User: The target is an SCP2 domain-containing protein from an Actinomycetes bacterium: MPAYLSPAWFTEADALLRSSETMSAQSQGVQLVLEQRVGESDSATVWHVRFADGVVSMAAGPADSADVVFVSDTATAEGIRDGSLSAQAAFIAGDLRVEGSINALLEHAEMFAALTDVLGPLR
The starting nanobody is: QVQLQESGGGLVQPGGSLRLSCAASGSISSDDWAGWYRQAPGKQREPVAISIIGGLPVYAEPVKGRFTISRDNAQNKVYLQMNSLKPEDTAVYYCWLHSAALAQSSWGQGTQVTVSS

Co-folded model of the target and the binder:
Amino acid sequence: MPAYLSPAWFTEADALLRSSETMSAQSQGVQLVLEQRVGESDSATVWHVRFADGVVSMAAGPADSADVVFVSDTATAEGIRDGSLSAQAAFIAGDLRVEGSINALLEHAEMFAALTDVLGPLR
Amino acid sequence: QVQLQESGGGLVQPGGSLRLSCAASGSISSDDWAGWYRQAPGKQREPVAISIIGGLPVYAEPVKGRFTISRDNAQNKVYLQMNSLKPEDTAVYYCWLHSAALAQSSWGQGTQVTVSS
């Protein structure tokens, strides 16, 4: 299994998303970009997921524009990922931030939940 | 498939409070998503509050600051505390759970909330 957020990890994540029947079904009629930023500003790892009418993909780097952005430092992201840290507590403390369209997140919650399922093998 | 059952709905005056409860038939984990949706007569079902990865709450704008979602994974429960209720909050409220383990969403049957003087 590739190291989290390595180039190989992004390659495998992109392949999983593109081949997922669940992602294809959940993204019908959707145009949405989710961006994630982990780490210190100058050294942050940035990537994005694009939902484009039945095609879902991941790429390293920032998107030209994003509808929803999740921002955290490395320790916070790792703690949330492995279950040792509460995302709610991190959000209250300012260590996890959500920017952009909250309505887009709410409107497509089942699709975002499915995204986390599809990426489960790589977590 | 996880079964969900809502309770706690009822008739309340404007400005009042209600606490909705959702009992799940199976385990709830920190990887699961949970939420509350509502549907008013003649309208589409809409999200109200969702507890996403790690318990991060996200609220629809009309309820922000008035409603609080919480969950007790050990008790297999999801809650919605509704304060400062308004007539426009009148709807059937549905519990939603997305099980990461099953990669599957489940919905409750709904509980009626009526805010009326």
């Amino acid at each position: 299994m590739p190291a989290y957020l390595s180039p190989a990890w992004f390659t495998e994540a992109d392949a999983l998303l593109r081949s997922s029947e669940t992602m294809s079904a959940q993204s019908q009629g959707v145009q949405l970009v989710l961006e994630q930023r982990v780490g210190e500003s100058d050294s942050a790892t940035v990537w994005h997921v694009r939902f484009a009418d039945g095609v879902v993909s991941m790429a390293a780097g920032p998107a030209d524009s994003a509808d929803v952005v999740f921002v955290s430092d490395t320790a916070t992201a790792e703690g949330i990922r492995d279950g040792s840290l509460s995302a709610q507590a991190a959000f209250i403390a300012g260590d996890l931030r959500v920017e952009g369209s909250i309505n887009a997140l709410l409107e497509h919650a089942e699709m975002f939940a499915a995204l986390t399922d599809v990426l489960g093998p790589l977590r | 498939q996880v079964q969900l059952q809502e309770s706690g709905g009822g008739l309340v005056q404007p400005g009042g409070s209600l606490r909705l409860s959702c009992a799940a038939s199976g385990s709830i984990s920190s990887d699961d998503w949970a939420g509350w949706y509502r549907q008013a007569p003649g309208k589409q079902r809409e999200p109200v509050a969702i507890s996403i990865i790690g318990g991060l709450p996200v609220y629809a704008e009309p309820v922000k600051g008035r409603f609080t979602i919480s969950r007790d994974n050990a008790q297999n429960k999801v809650y919605l505390q509704m304060n400062s209720l308004k007539p426009e909050d009148t709807a059937v409220y549905y519990c939603w759970l997305h099980s990461a383990a099953l990669a599957q969403s489940s919905w409750g049957q709904g509980t009626q909330v009526t805010v009326s003087s």
Where does it sit?

Reply: It is modelled against a mostly helical site, with hydrophobic target residues such as Phe91, Leu106 and Phe112 alongside acidic Glu110 and Asp117. All structures and effects on binding are computed rather than measured. Numbering runs sequentially along each chain, without an antibody scheme.

User: What does W33Y/I52Q/P57G do? Binder Trp33 touches target Ala109, Phe112 and Ala113, while binder Ile52 and Pro57 meet target Phe70 and Gln88, respectively.

Reply: It ranks far worse than the start, which remains the working design. No reliable pose emerges, possibly because a smaller ring and a polar glutamine cover the hydrophobic surface poorly.

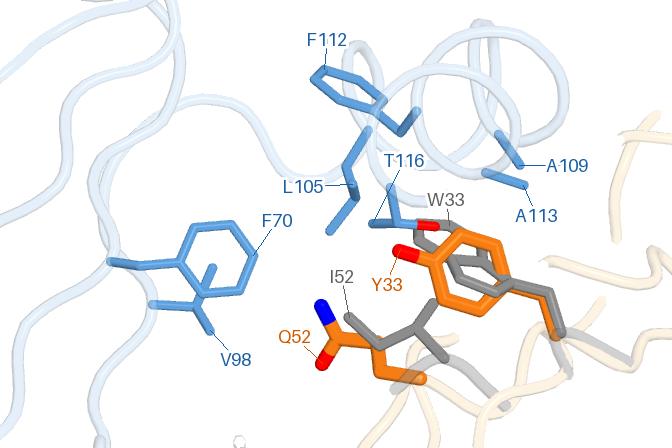
W33Y/I52Q is overlaid on the earlier pose, with old side chains gray, new ones orange and target residues, including Phe70 and Phe112, blue. Each close-up shows one of several predicted models, with close polar atoms joined by dashes; the text counts only contacts that most of the models share.

User: And P57R/H98N/A100N? Besides the proline's contact, binder His98 touches target Ala113 and hydrogen-bonds to target Asp117, which binder Ala100 grazes.

Reply: The calculation strongly disfavors it and cannot place it confidently. Asparagine may be too short to keep the histidine's bond.

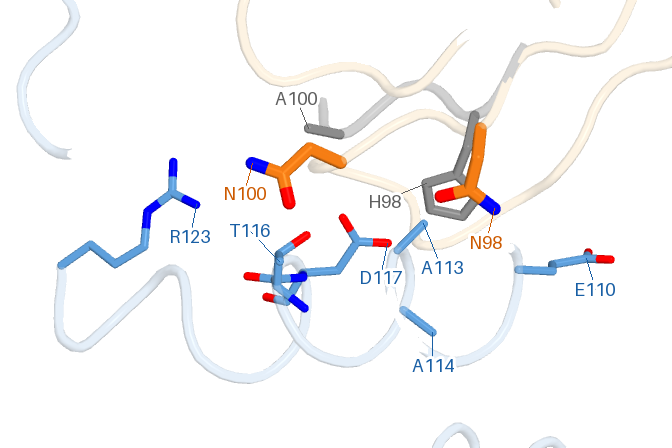
H98N/A100N is overlaid on the earlier pose near target Ala113 and Asp117.

User: What about I50A/L56S, in CDR2? Binder Ile50 rests on target Leu106, and binder Leu56 on target Phe91.

Reply: Predicted affinity is much lower. The pose is uncertain, but both substitutions remove nonpolar bulk that probably holds CDR2 against the target.

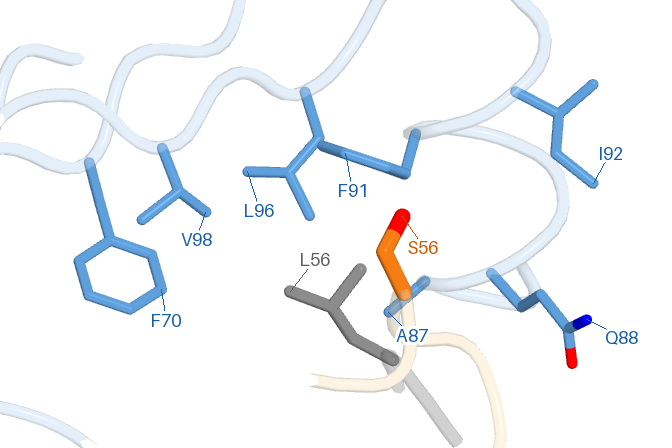
L56S is overlaid on the earlier pose near target Phe91.

User: How does V58L/A103K fare? Binder Val58 touches target Leu105 and Leu106, and binder Ala103 touches target Asp117.

Reply: It ranks better and becomes the working design. Binder Leu58 meets target Ile102 and Leu105, while the lysine lies against target Asp117. Longer hydrophobic reach, complementary charge or both could help.

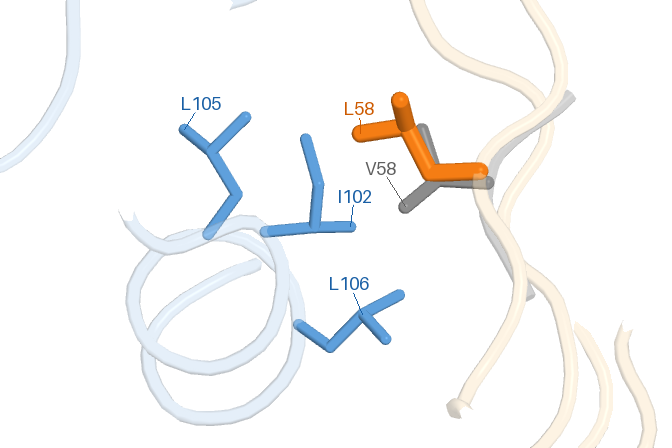
V58L is shown with target Ile102, Leu105 and Leu106.

User: And L56R/S105N? Binder Leu56 now contacts target Phe91 and Leu96, and binder Ser105 hydrogen-bonds to target Glu110.

Reply: This pair is far inferior by the score, with no dependable pose. Burying arginine's charge in a nonpolar patch is a plausible cost.

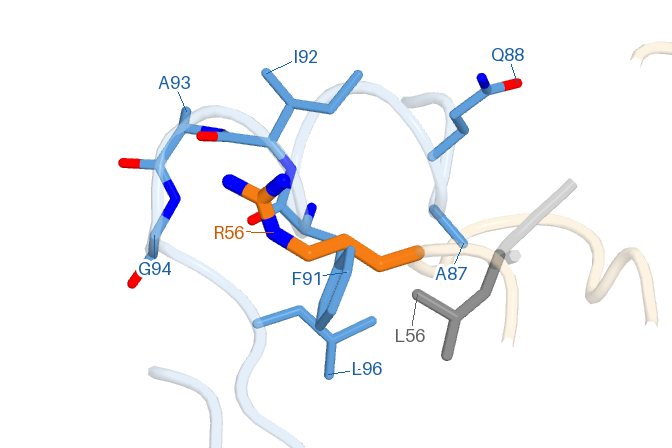
L56R is overlaid on the earlier pose near target Phe91 and Leu96.

User: What of G55T/H98Y/S105R? Binder Gly55 brushes target Gln88, while the histidine and serine bond to target Asp117 and Glu110.

Reply: It is expected to reduce affinity sharply. Its placement is unresolved, though the larger side chains may crowd out those hydrogen bonds.

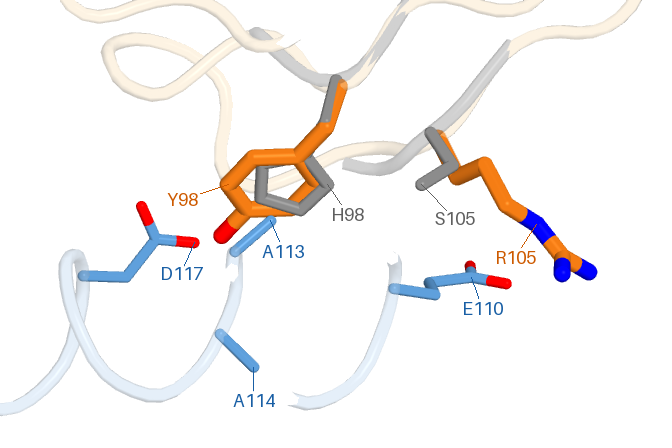
H98Y/S105R is overlaid on the earlier pose near target Glu110 and Asp117.

User: And L58N/Y59Q? Binder Leu58 lies against target Ile102 and Leu105, and binder Tyr59 skims target Ile102 and Leu106.

Reply: It ranks far worse and yields no trustworthy pose. Asparagine is close to leucine in size, but its amide probably suits these hydrophobic neighbors poorly.

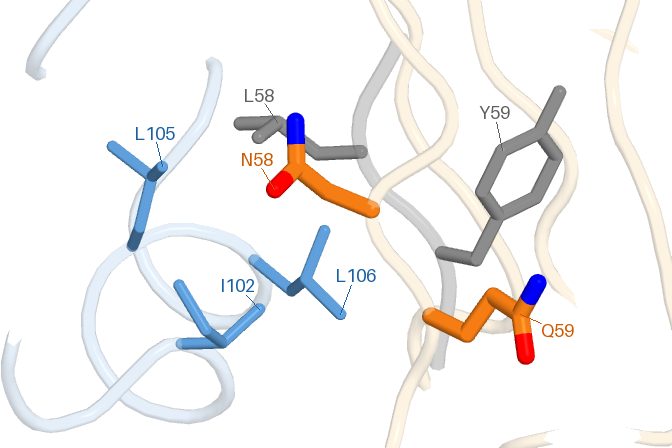
L58N/Y59Q is shown with target Ile102, Leu105 and Leu106.

User: What does P57W/Y59L do, replacing that tyrosine and the proline beside target Gln88?

Reply: Predicted affinity is about the same, so the working design stays. Binder Trp57 contacts target Gln88 and adds a backbone hydrogen bond to it, while binder Leu59 grazes target Leu106. Lost contacts with target Phe70 and Thr116 may offset the gain.

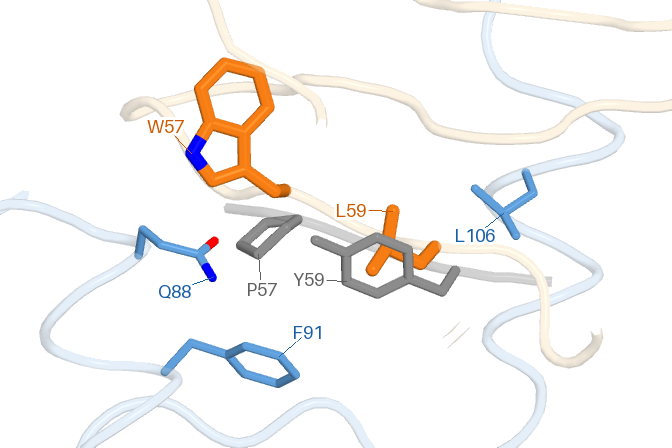
P57W/Y59L is shown with target Gln88, Phe91 and Leu106.

User: How about L56I/K103E/S105T? The leucine touches target Phe91 and Leu96, the lysine target Asp117, and the serine target Glu110.

Reply: The calculation favors it, and all three carry forward. Binder Ile56 adds target Ala87 to its contacts, binder Thr105 keeps the hydrogen bond, and binder Trp33 gains target Leu105. Binder Glu103 puts like charge near target Asp117, so better packing may outweigh some repulsion.

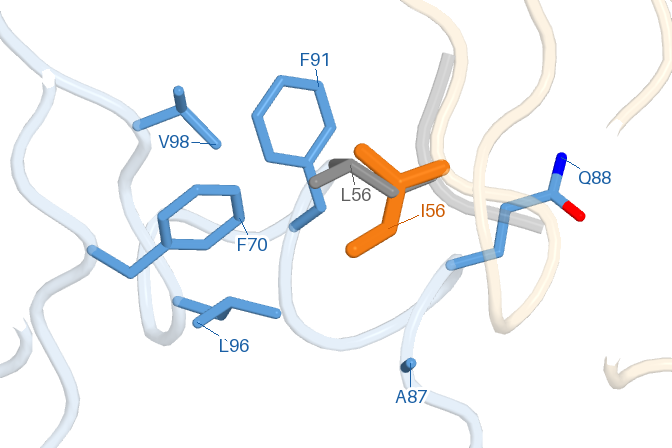
L56I is shown with target Ala87, Phe91 and Leu96.

User: And W33Y/I50G/L58F/E103G? The tryptophan and leucine share target Leu105, the isoleucine meets target Leu106, and the glutamate adjoins target Asp117.

Reply: It is strongly disfavored, without a credible pose. Glycine at binder position 50 may leave a cavity, although this trial cannot separate the causes.

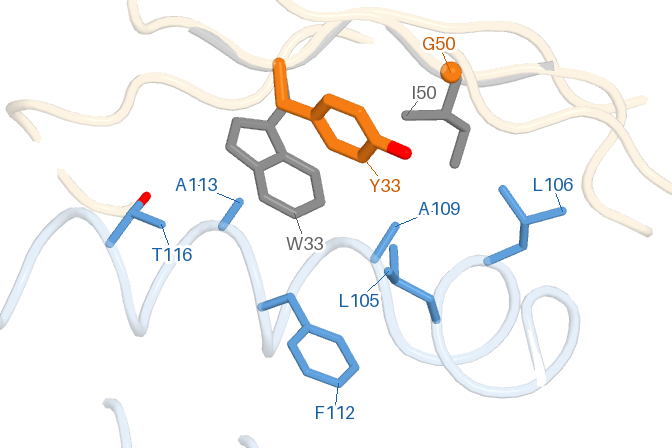
W33Y/I50G is overlaid on the earlier pose near target Leu106 and Phe112.

User: What about I56L/T105S? Binder Ile56 touches target Ala87, Phe91 and Leu96, and binder Thr105 bonds to target Glu110.

Reply: This reversal ranks worse. The serine retains the bond, but the leucine keeps only target Phe91. One or both beta-branched residues seem to pack better in this setting.

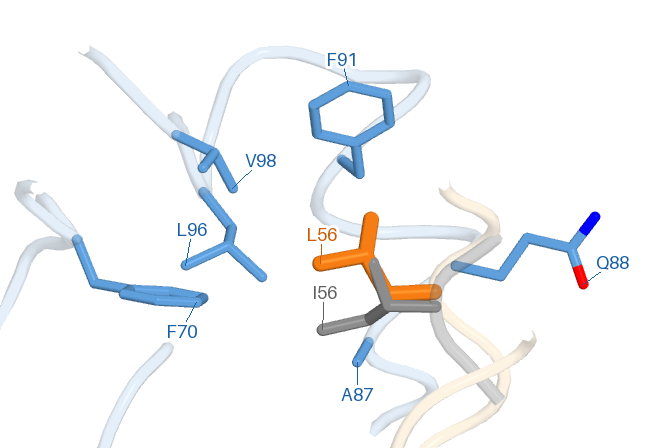
I56L is shown with target Ala87, Phe91 and Leu96.

User: And D31N/I52F/P57S? Binder Asp31 forms a salt bridge with target Arg123, while binder Ile52 and Pro57 touch target Phe70 and Phe91, respectively.

Reply: Predicted affinity is far lower. Binder Phe52 reaches target Phe70 and Leu105, but the salt bridge disappears and the serine only brushes target Phe91. Binder Gly54 also loses a backbone bond to target Gln88, suggesting that CDR2 shifts.

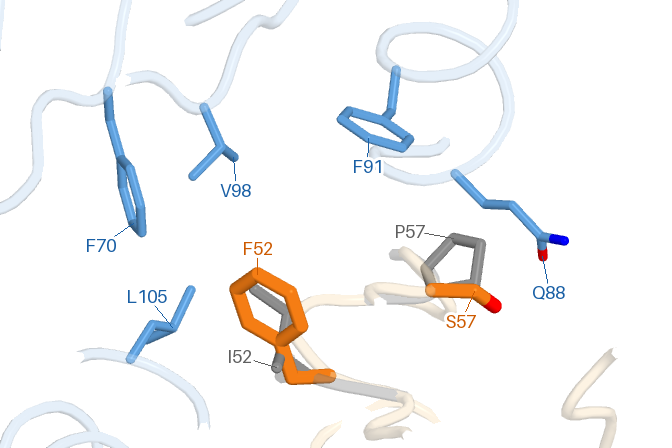
I52F/P57S is shown with target Phe70, Phe91 and Leu105.

User: What does I50P/E103A do at the contacts with target Leu106 and Asp117?

Reply: It ranks far worse, leaving the pose in doubt. Proline may distort the binder's strand, overwhelming any relief from removing the negative charge.

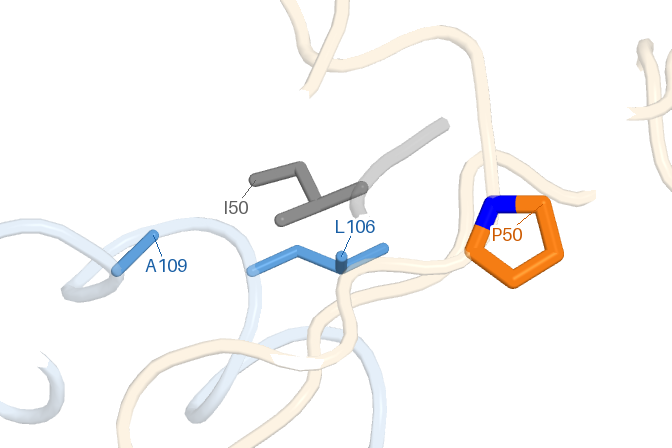
I50P is overlaid on the earlier pose near target Leu106 and Ala109.

User: And I53M/I56L/P57G/T105S? Binder Ile53 touches target Thr116, binder Ile56 and Pro57 share target Phe91, and the threonine bonds to target Glu110.

Reply: It is superior by the score and becomes the working design. Binder Met53 nestles among target Phe70, Ile80, Ala87 and Leu96, and binder Leu56 meets target Ala87, Gln88 and Phe91. Binder Gly57 makes a backbone hydrogen bond to target Gln88, and binder Tyr37 bonds to the backbone of target Leu106. Since I56L/T105S alone ranks worse, the gain probably involves methionine's flexible reach, glycine's backbone freedom or both.

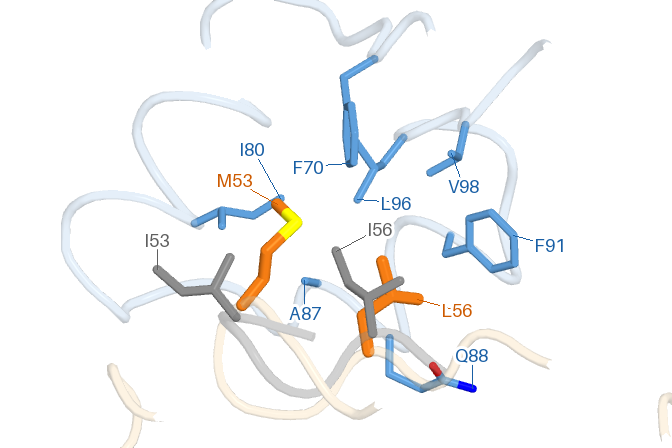
I53M/I56L is shown with target Phe70, Ile80, Phe91 and Leu96.

User: How does D31I/W33F/M53I/L58V fare? Binder Asp31 now lacks a stable partner, the tryptophan covers target Ala109, Phe112 and Ala113, the methionine occupies that cluster, and the leucine touches target Leu105.

Reply: A large reduction in affinity is expected. Binder Ile53 retains only target Ala87, and binder Phe33 trades target Ala109 for Thr116. The valine meets target Ile102 and Leu106, and binder Ile31 finds no lasting contact. Withdrawing from the cluster likely contributes.

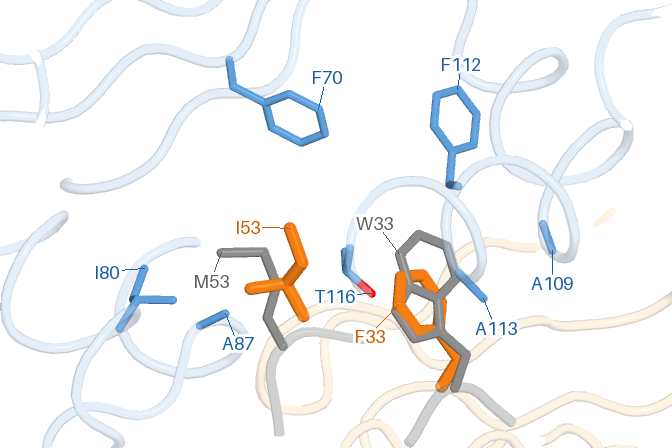
W33F/M53I is shown with target Phe70, Ala87 and Phe112.

User: And G57K/L58R, where the glycine bonds to target Gln88 and the leucine rests on target Leu105?

Reply: The calculation heavily disfavors it and settles on no clear pose. Charge probably fits poorly against the target's leucine, and losing glycine may restrict the backbone.

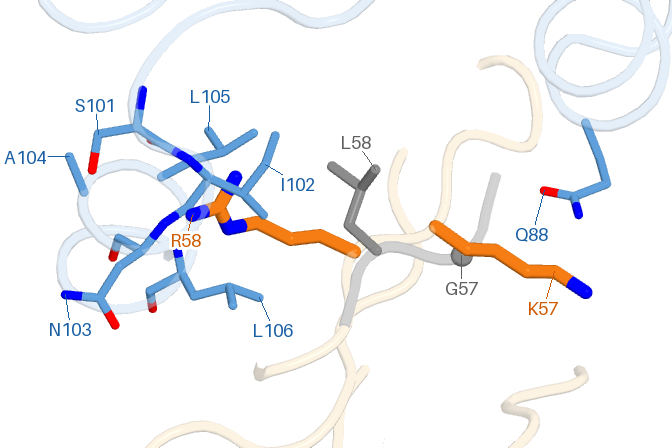
G57K/L58R is overlaid on the earlier pose near target Gln88 and Leu105.

User: What about G57P/L58V/E103A/Q104E? It changes the same pair, the glutamate beside target Asp117, and binder Gln104, which has no consistent contact.

Reply: It is far inferior by the score. The proline touches target Gln88 without the hydrogen bond, the valine meets target Leu105 and Leu106, and the alanine meets target Asp117. Binder Glu104 stays unengaged, and binder Tyr37 loses its bond. Proline's rigidity and missing backbone NH may disturb this arrangement.

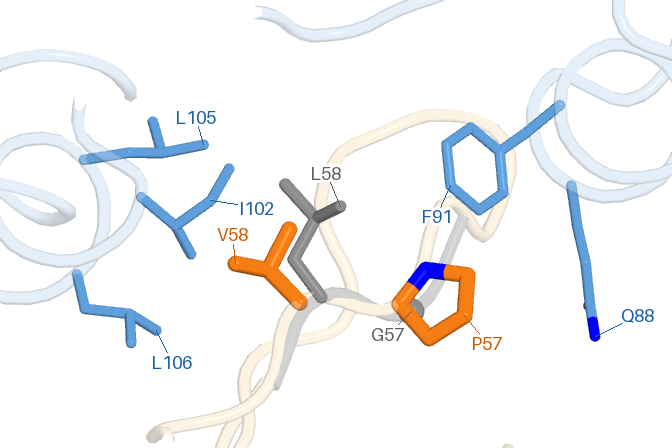
G57P/L58V is shown with target Gln88, Leu105 and Leu106.

User: Which design ranks best overall?

Reply: The one carrying I53M/P57G/V58L/A103E, which ranks far better than the start and has a confidently predicted interface: QVQLQESGGGLVQPGGSLRLSCAASGSISSDDWAGWYRQAPGKQREPVAISIMGGLGLYAEPVKGRFTISRDNAQNKVYLQMNSLKPEDTAVYYCWLHSAALEQSSWGQGTQVTVSS

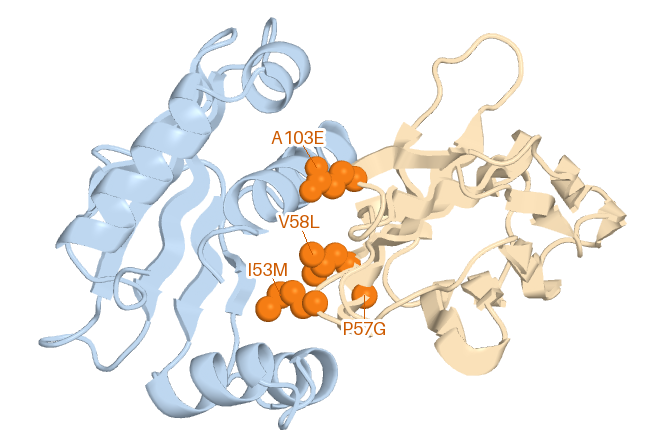
The whole complex is shown with the target pale blue, the binder pale orange and side chains that differ from the start as orange spheres.

User: What does this target want from a binder?

Reply: The predictions favor a hydrophobic center. On the binder, that means a large aromatic at Trp33, a long flexible side chain at Met53, and aliphatic residues at 50, 52, 56 and 58. Around it, they favor hydrogen bonds from binder Tyr37, Gly57, His98 and Ser105 to target Leu106, Gln88, Asp117 and Glu110, respectively.

They disfavor designs with polar or charged residues at binder positions 56 and 58, small residues or proline at 50, smaller rings at 33, or bulky replacements at 98 and 105. Because the substitutions come in groups, each preference is an inference and may depend on its neighbors.